The target is imidazole glycerol phosphate synthase subunit HisF from Pseudomonadota.

Target sequence: MTTPRELVNSFYESIIKGDMELYQSIIHDDYEVSVPANRGVLSGTYGREKVLNEVFPTVVGKLNLEDFTFCKNFKIMCEDENWIVVICEAEGTSISGERYDQTYAHLFSFQDEKIRRLIEFQDTALADRALWGNDTPFVEPDKPFTY

Starting binder sequence: GMSPSKKTILESLIKLLGKLEEAEEKADERMEKNSSDDEDSEETAKMKKMRLRLKRGRLMVEYMILNMLEAELEQ

A model of the two together, with the target as the first chain:
Amino acid sequence: MTTPRELVNSFYESIIKGDMELYQSIIHDDYEVSVPANRGVLSGTYGREKVLNEVFPTVVGKLNLEDFTFCKNFKIMCEDENWIVVICEAEGTSISGERYDQTYAHLFSFQDEKIRRLIEFQDTALADRALWGNDTPFVEPDKPFTY
Amino acid sequence: GMSPSKKTILESLIKLLGKLEEAEEKADERMEKNSSDDEDSEETAKMKKMRLRLKRGRLMVEYMILNMLEAELEQ
Repeated sequence: MTTPRELVNSFYESIIKGDMELYQSIIHDDYEVSVPANRGVLSGTYGREKVLNEVFPTVVGKLNLEDFTFCKNFKIMCEDENWIVVICEAEGTSISGERYDQTYAHLFSFQDEKIRRLIEFQDTALADRALWGNDTPFVEPDKPFTY
Repeated sequence: GMSPSKKTILESLIKLLGKLEEAEEKADERMEKNSSDDEDSEETAKMKKMRLRLKRGRLMVEYMILNMLEAELEQ
């Protein structure tokens, strides 16, 4: 029996360790990541395949991985039977040399003892300036964001 | 075929992989240089953390490249 809190801890462990086998083991077959930004490189809802093959690689390809820490801190702010809400801090530089000290709000939902959805809020002005710049192609979502 | 955006991502990842492999080699050389004198030093702890971070980054990037190539083979 894997609990929602255990799934959230494993999510951050997998990214901190670069353990993509663990990451895939804790996400649902119908896993979705939503970025509720109106415009930008990431905007809308992305299914499991696009997350693994386009979204995650697009972000990682812009980070200076020698310096970047995805999750230096995270804290579960609240939870109920359906959702866990987390504030997570990252720090480091992008490949542009700019500081990318991002703060995320992550909303996790669960199904079948897996993470079913992640809604990711962030400082989009920082992302546009420091991470994406002018030359990162739009990643077309599978569908618009809905909550 | 591979879309322009996927091609750009893949090229960036391949370049990043090369940088991570080179940095990992340099970190290995530094660990070997310091192995006997200061095993509990603050500097040794920093090198161990850096080596672990580089290995984790390399594995993650290799996984992403593999997944993108497999998807391309399926067309």

All structures and binding effects here are computed, not measured, and may be mistaken.

## Step 1: Ser5Ile, Met60Trp

The Ser5Ile and Met60Trp changes, in the binder's first and second helices respectively, are predicted to hurt binding. Neither the starting parent nor this more hydrophobic variant docks reliably, so contacts cannot explain the result.

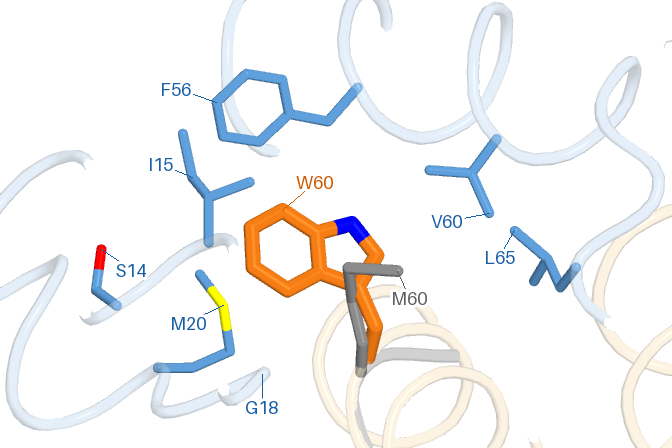
Met60Trp near target Met20, Phe56 and Val60, with the old side chain gray, the new one orange and target residues blue. These views use one predicted model apiece and draw its polar contacts as dashes; the text counts only contacts that most of the models share.

## Step 2: Lys6His, Leu20Ala, Leu54Tyr

Lys6His and Leu20Ala in the first helix, applied with Leu54Tyr in the second, yield a looser predicted binder. Its placement on the target is uncertain, leaving the cause unknown.

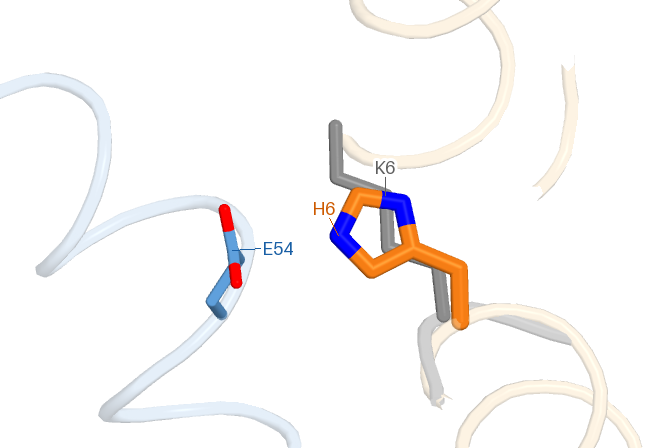
Lys6His with target Glu54.

## Step 3: Leu16Trp, Met60Leu

With Leu16Trp and Met60Leu, one in each helix, predicted binding goes down. Reshaping these hydrophobic side chains produces no dependable binding mode.

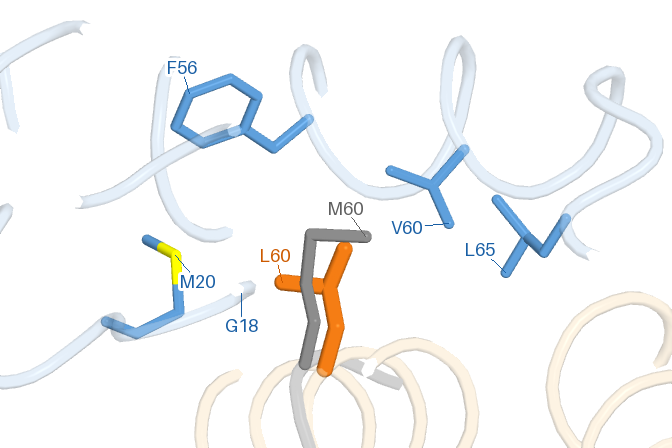
Met60Leu near target Met20, Phe56 and Val60.

## Step 4: Met60Gln, Asn67Lys

What happens with Met60Gln and Asn67Lys is that modelled binding falls. The second helix gains polarity and positive charge, but its contacts remain unresolved.

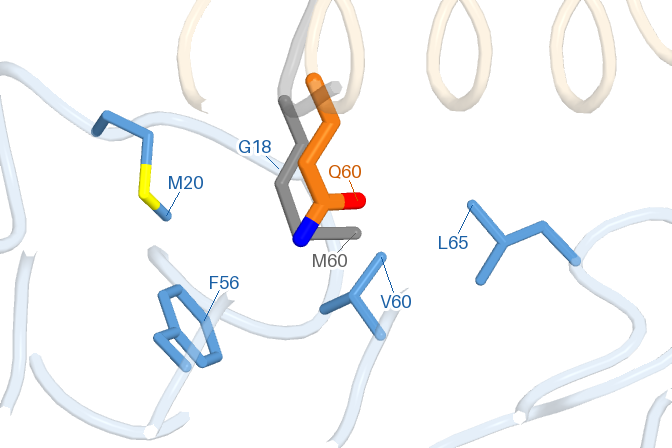
Met60Gln near target Gly18, Met20 and Phe56.

## Step 5: Met64Tyr, Met68Gln, Ala71Asn

The predicted affinity of the Met64Tyr, Met68Gln and Ala71Asn variant is lower than the parent's. These substitutions add polar groups along one face of the second helix without settling the binder's position.

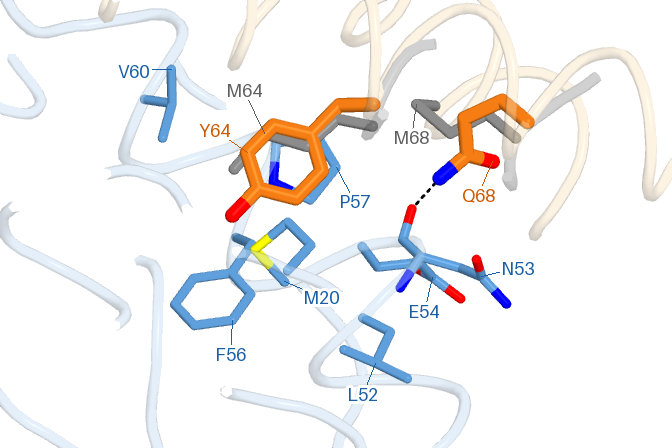
Met64Tyr and Met68Gln near target Met20, Asn53, Phe56 and Pro57.

## Step 6: Ile9Val, Met64Gln

Introducing Ile9Val and Met64Gln brings a decline in predicted binding. Both helices lose hydrophobic surface, though no trustworthy complex links this to the decline.

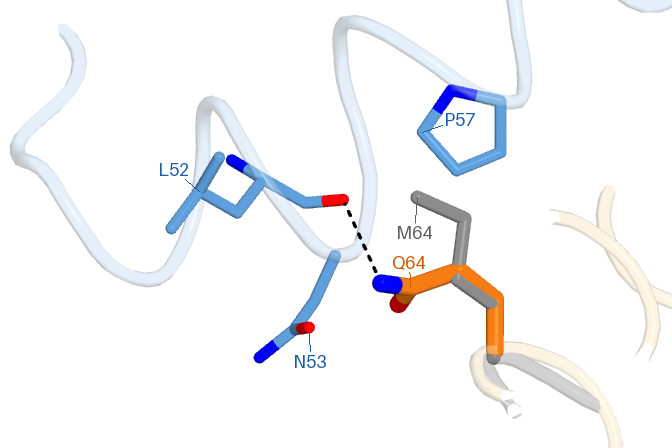
Met64Gln near target Leu52, Asn53 and Pro57, with the old binder laid onto the new pose.

## Step 7: Arg56Glu, Met64Tyr

The Arg56Glu and Met64Tyr changes are predicted to weaken binding. A charge reversal and an aromatic ring on the second helix leave docking ambiguous, and the starting design remains the parent.

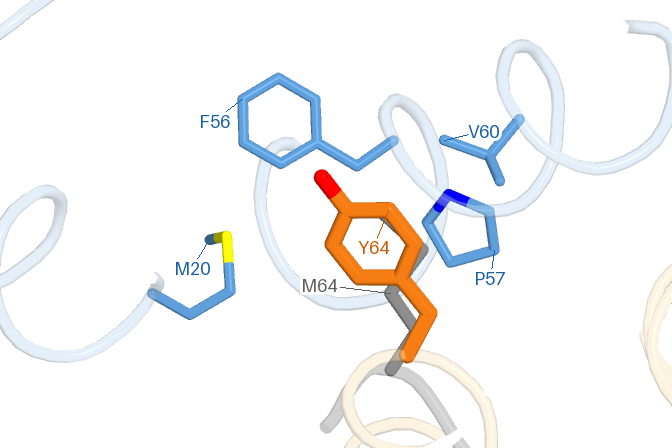
Met64Tyr near target Met20, Phe56, Pro57 and Val60.

## Step 8: Ala23Arg, Tyr63Trp, Met64Phe

Ala23Arg, Tyr63Trp and Met64Phe together yield a far tighter predicted binder, now with a well-defined pose. On the binder's second helix, Phe64 sits against a hydrophobic patch formed by target Met20, Phe56, Pro57 and Val60, while Trp63 rests on target Met20 and Gln24. From the first helix, Arg23 forms a salt bridge with Glu66 in a target loop.

Burial of the rings and the charge pairing plausibly anchor the binder, although their separate contributions are unknown. The earlier Tyr64 variants carried different accompanying substitutions, so they do not isolate the effect of tyrosine's hydroxyl. This variant becomes the parent.

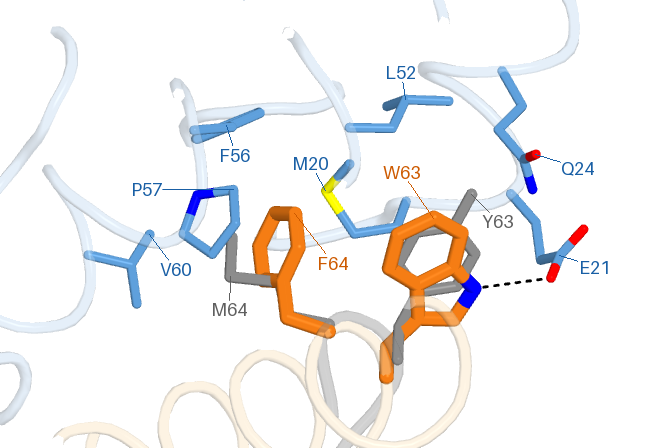
Met64Phe and Tyr63Trp with target Met20, Gln24, Phe56, Pro57 and Val60.

## Step 9: Leu54Asn, Met68Asn

With Leu54Asn and Met68Asn in the second helix, predicted binding drops sharply. Binder Leu54 lies against target Glu66, which its replacement only grazes. Binder Met68 covers target Asn53 and Pro57, whereas Asn68 makes a hydrogen bond to the backbone of that asparagine. Binder Ile9 also leaves target Thr58. The new bond apparently cannot make up for the lost packing.

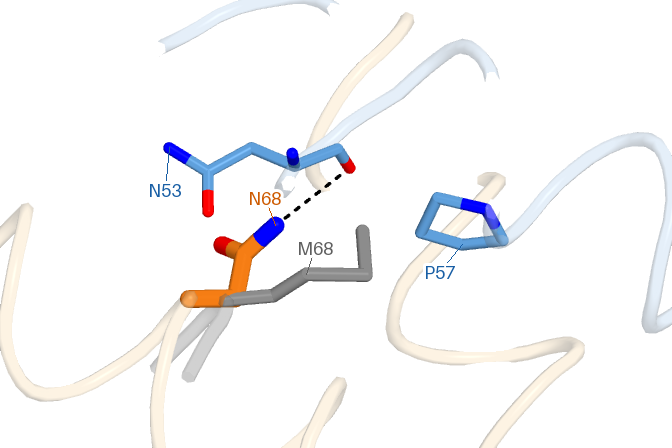
Met68Asn with target Asn53 and Pro57.

## Step 10: Ala71Val

What happens with Ala71Val is that predicted binding stays about level. Near the end of the second helix, alanine brushes target Asn53, and valine brushes Glu49 as well. Binder Leu20 gains contact with target Leu65. Position 71 seems too peripheral for the extra bulk to matter, and the parent is retained.

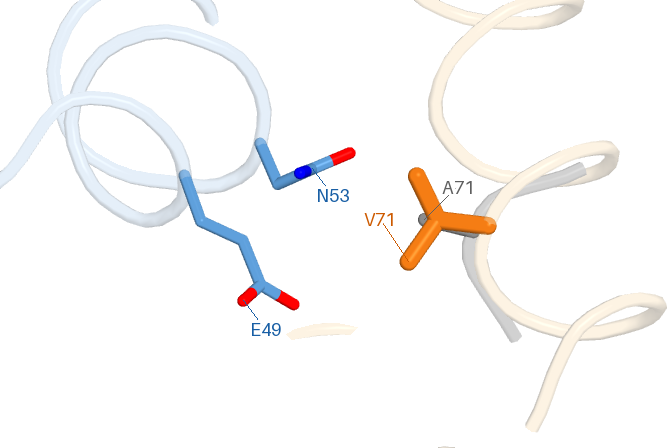
Ala71Val with target Glu49 and Asn53.

## Step 11: Arg53Asn, Met68Ile

The predicted affinity of the Arg53Asn and Met68Ile variant is higher than the parent's. Binder Arg53, in the second helix, lies against target Glu66 and hydrogen-bonds to Thr69. The shorter asparagine keeps the Glu66 contact and bonds to that residue's backbone instead, a natural partner for an amide beside a loop. Binder Ile68 still rests on target Asn53 but does not reach Pro57.

Elsewhere, binder Leu20 and Met60 gain packing against target Leu65 and Ile15 respectively, while binder Ile9 loses target Thr58. Either substitution could account for the gain, and both pass into the new parent.

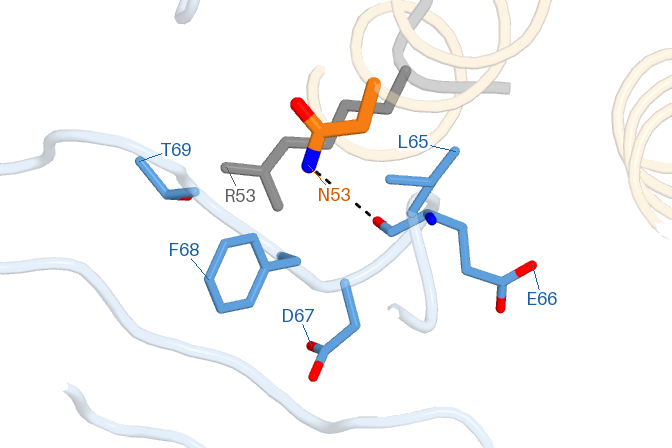
Arg53Asn with target Leu65, Glu66 and Thr69.

## Step 12: Asn67Leu

Introducing Asn67Leu in the second helix lowers predicted binding. The asparagine hydrogen-bonds to target Asn53, which leucine cannot do with its side chain, and it leans on target Gln24 instead. Binder Trp63 also loses its hydrogen bond to target Glu21, and binder Ile9 and Met60 lose packing. The amide may help hold this helix in register. The substitution is dropped.

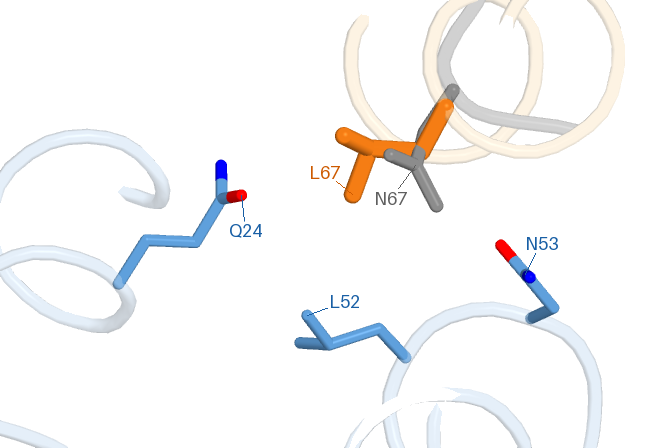
Asn67Leu with target Gln24, Leu52 and Asn53.

## Step 13: Leu20Lys, Met50Leu, Phe64Leu

The Leu20Lys, Met50Leu and Phe64Leu changes are predicted to hurt binding severely, and the binder no longer docks reliably. In the parent, Leu20 meets target Leu65, Met50 meets target Glu66, and Phe64 covers target Met20, Leu52, Phe56 and Pro57. Losing the central ring and placing a charge beside a hydrophobic partner are both plausible causes, but they cannot be separated here.

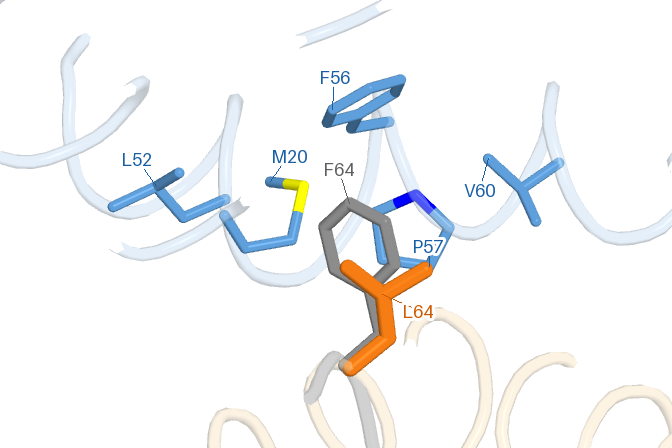
Phe64Leu with target Met20, Leu52, Phe56 and Pro57.

## Step 14: Arg56Ile, Trp63Arg

Arg56Ile and Trp63Arg, applied to the second helix, yield a much looser predicted binder. Position 56 contacts target Lys17 either way. Binder Trp63 spans target Met20, Gln24 and Leu52 and hydrogen-bonds to Glu21. Arginine forms a salt bridge with Glu21 but, of that packing, keeps only Met20.

Binder Asn67 gains a hydrogen bond to target Gln24, while binder Ser5, Ile9 and Met60 lose contacts. A charge pair seems a poor exchange for the broad indole ring, though Arg56Ile may also contribute.

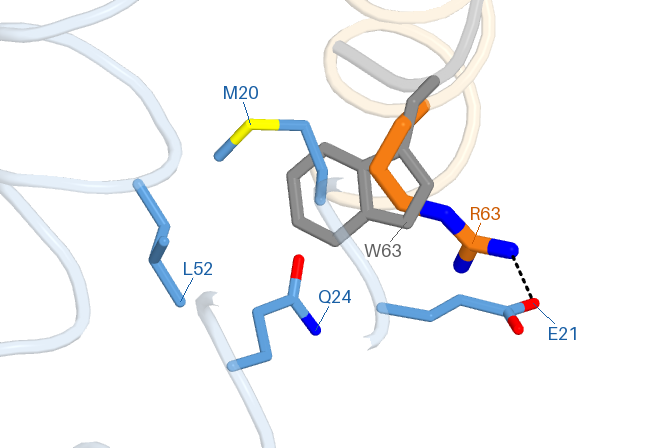
Trp63Arg with target Met20, Glu21, Gln24 and Leu52.

## Step 15: Leu13Gln

With Leu13Gln in the first helix, predicted binding goes up. Leucine only skims target Pro57 and Gly61, whereas glutamine lies against Pro57 and hydrogen-bonds to its backbone. This apparently outweighs the packing lost between binder Lys6 and target Glu54, and between binder Met60 and target Val60. The variant becomes the parent.

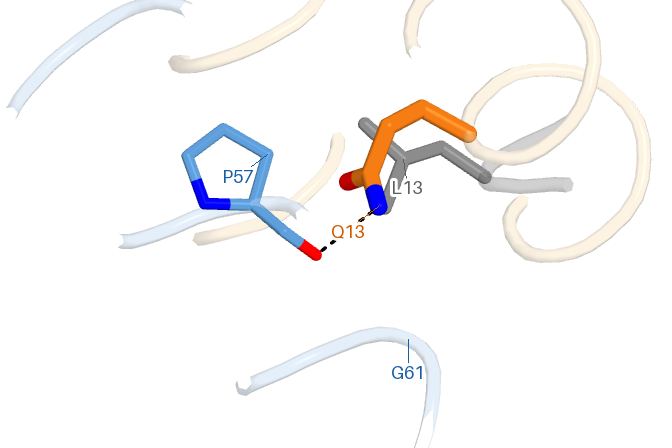
Leu13Gln with target Pro57 and Gly61.

## Step 16: Gln13Arg

What happens with Gln13Arg is that predicted binding falls steeply. Arginine still contacts target Pro57, but its hydrogen bond goes to the backbone of target Asn53 instead. Binder Ile9 loses target Glu54 and Pro57, and binder Ile68 loses target Asn53. The longer, charged side chain probably displaces its neighbors, so Gln13 is kept.

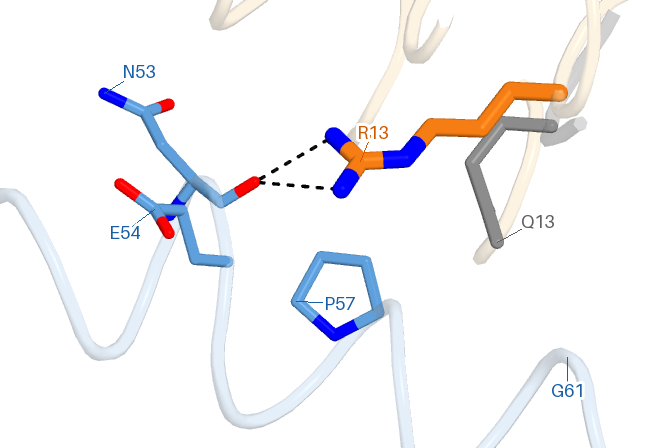
Gln13Arg with target Asn53, Glu54 and Pro57.

## Step 17: Leu59Pro, Asn67His

The predicted affinity of the Leu59Pro and Asn67His variant is lower than the parent's. Binder Leu59 lightly touches target Gly18, while proline makes no lasting contact and may distort the second helix. Binder His67 rests on target Leu52 and, like leucine before it, gives up the hydrogen bond to target Asn53. Either change could be responsible.

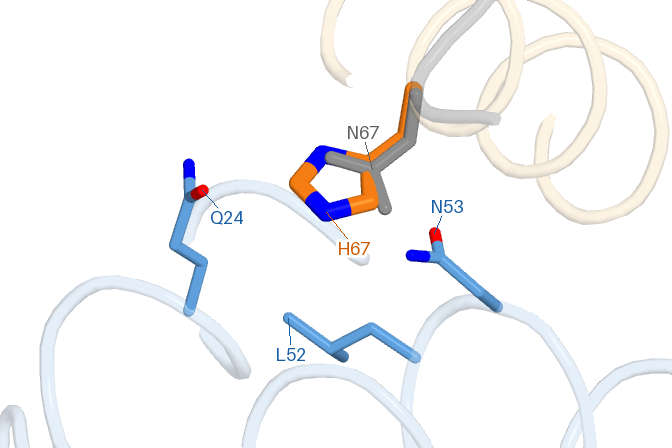
Asn67His with target Gln24, Leu52 and Asn53.

## Step 18: Asn34Ser

Introducing Asn34Ser brings essentially no shift in predicted binding. Neither side chain at this first-helix position engages the target consistently, which fits the neutral result. The parent is retained.

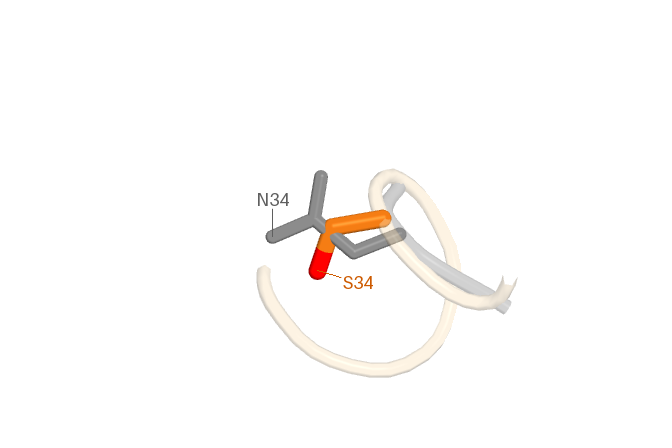
Asn34Ser, with no target residue close enough to be drawn.

## Final design and target preferences

The best design comes from step 15 and carries Leu13Gln, Ala23Arg, Arg53Asn, Tyr63Trp, Met64Phe and Met68Ile. It has a confidently modelled interface and is predicted to bind far better than the starting design.

Final binder sequence: GMSPSKKTILESQIKLLGKLEEREEKADERMEKNSSDDEDSEETAKMKKMRLNLKRGRLMVEWFILNILEAELEQ

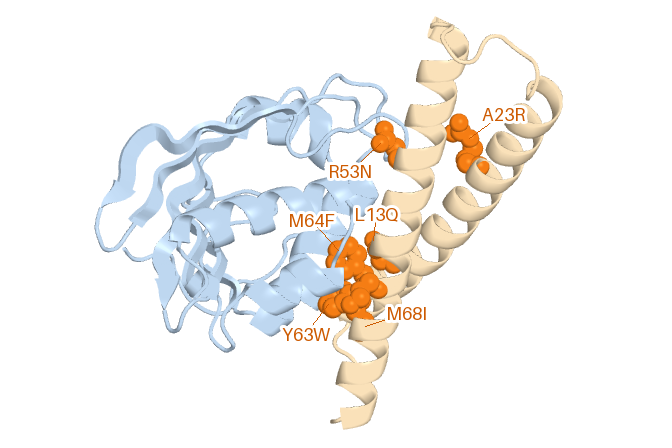
The final complex, with the target pale blue, the binder pale orange and side chains that differ from the start as orange spheres.

The predictions favor an aromatic core on the binder's second helix, with Phe64 over target Met20, Phe56, Pro57 and Val60, Trp63 spanning target Met20, Glu21, Gln24 and Leu52, and Met60 alongside. Around this core they favor amides that reach specific hydrogen-bond partners: binder Gln13 to the target Pro57 backbone, binder Asn53 to the target Glu66 backbone, and binder Asn67 to target Asn53.

At the target loop, the favored design pairs Arg23 with Glu66, packs Met50 and Leu54 against that same residue, and sets Leu20 against Leu65. Hydrophobic side chains at binder positions 9 and 68 add packing on the target helix bearing Asn53 and Pro57.

The predictions argue most directly against arginine at binder position 13 and leucine at 67. On evidence from combined substitutions, they also disfavor replacing either core aromatic residue, putting asparagine at 54 and 68, or placing lysine at 20 or proline at 59. The modest changes tested at positions 34 and 71 make little predicted difference.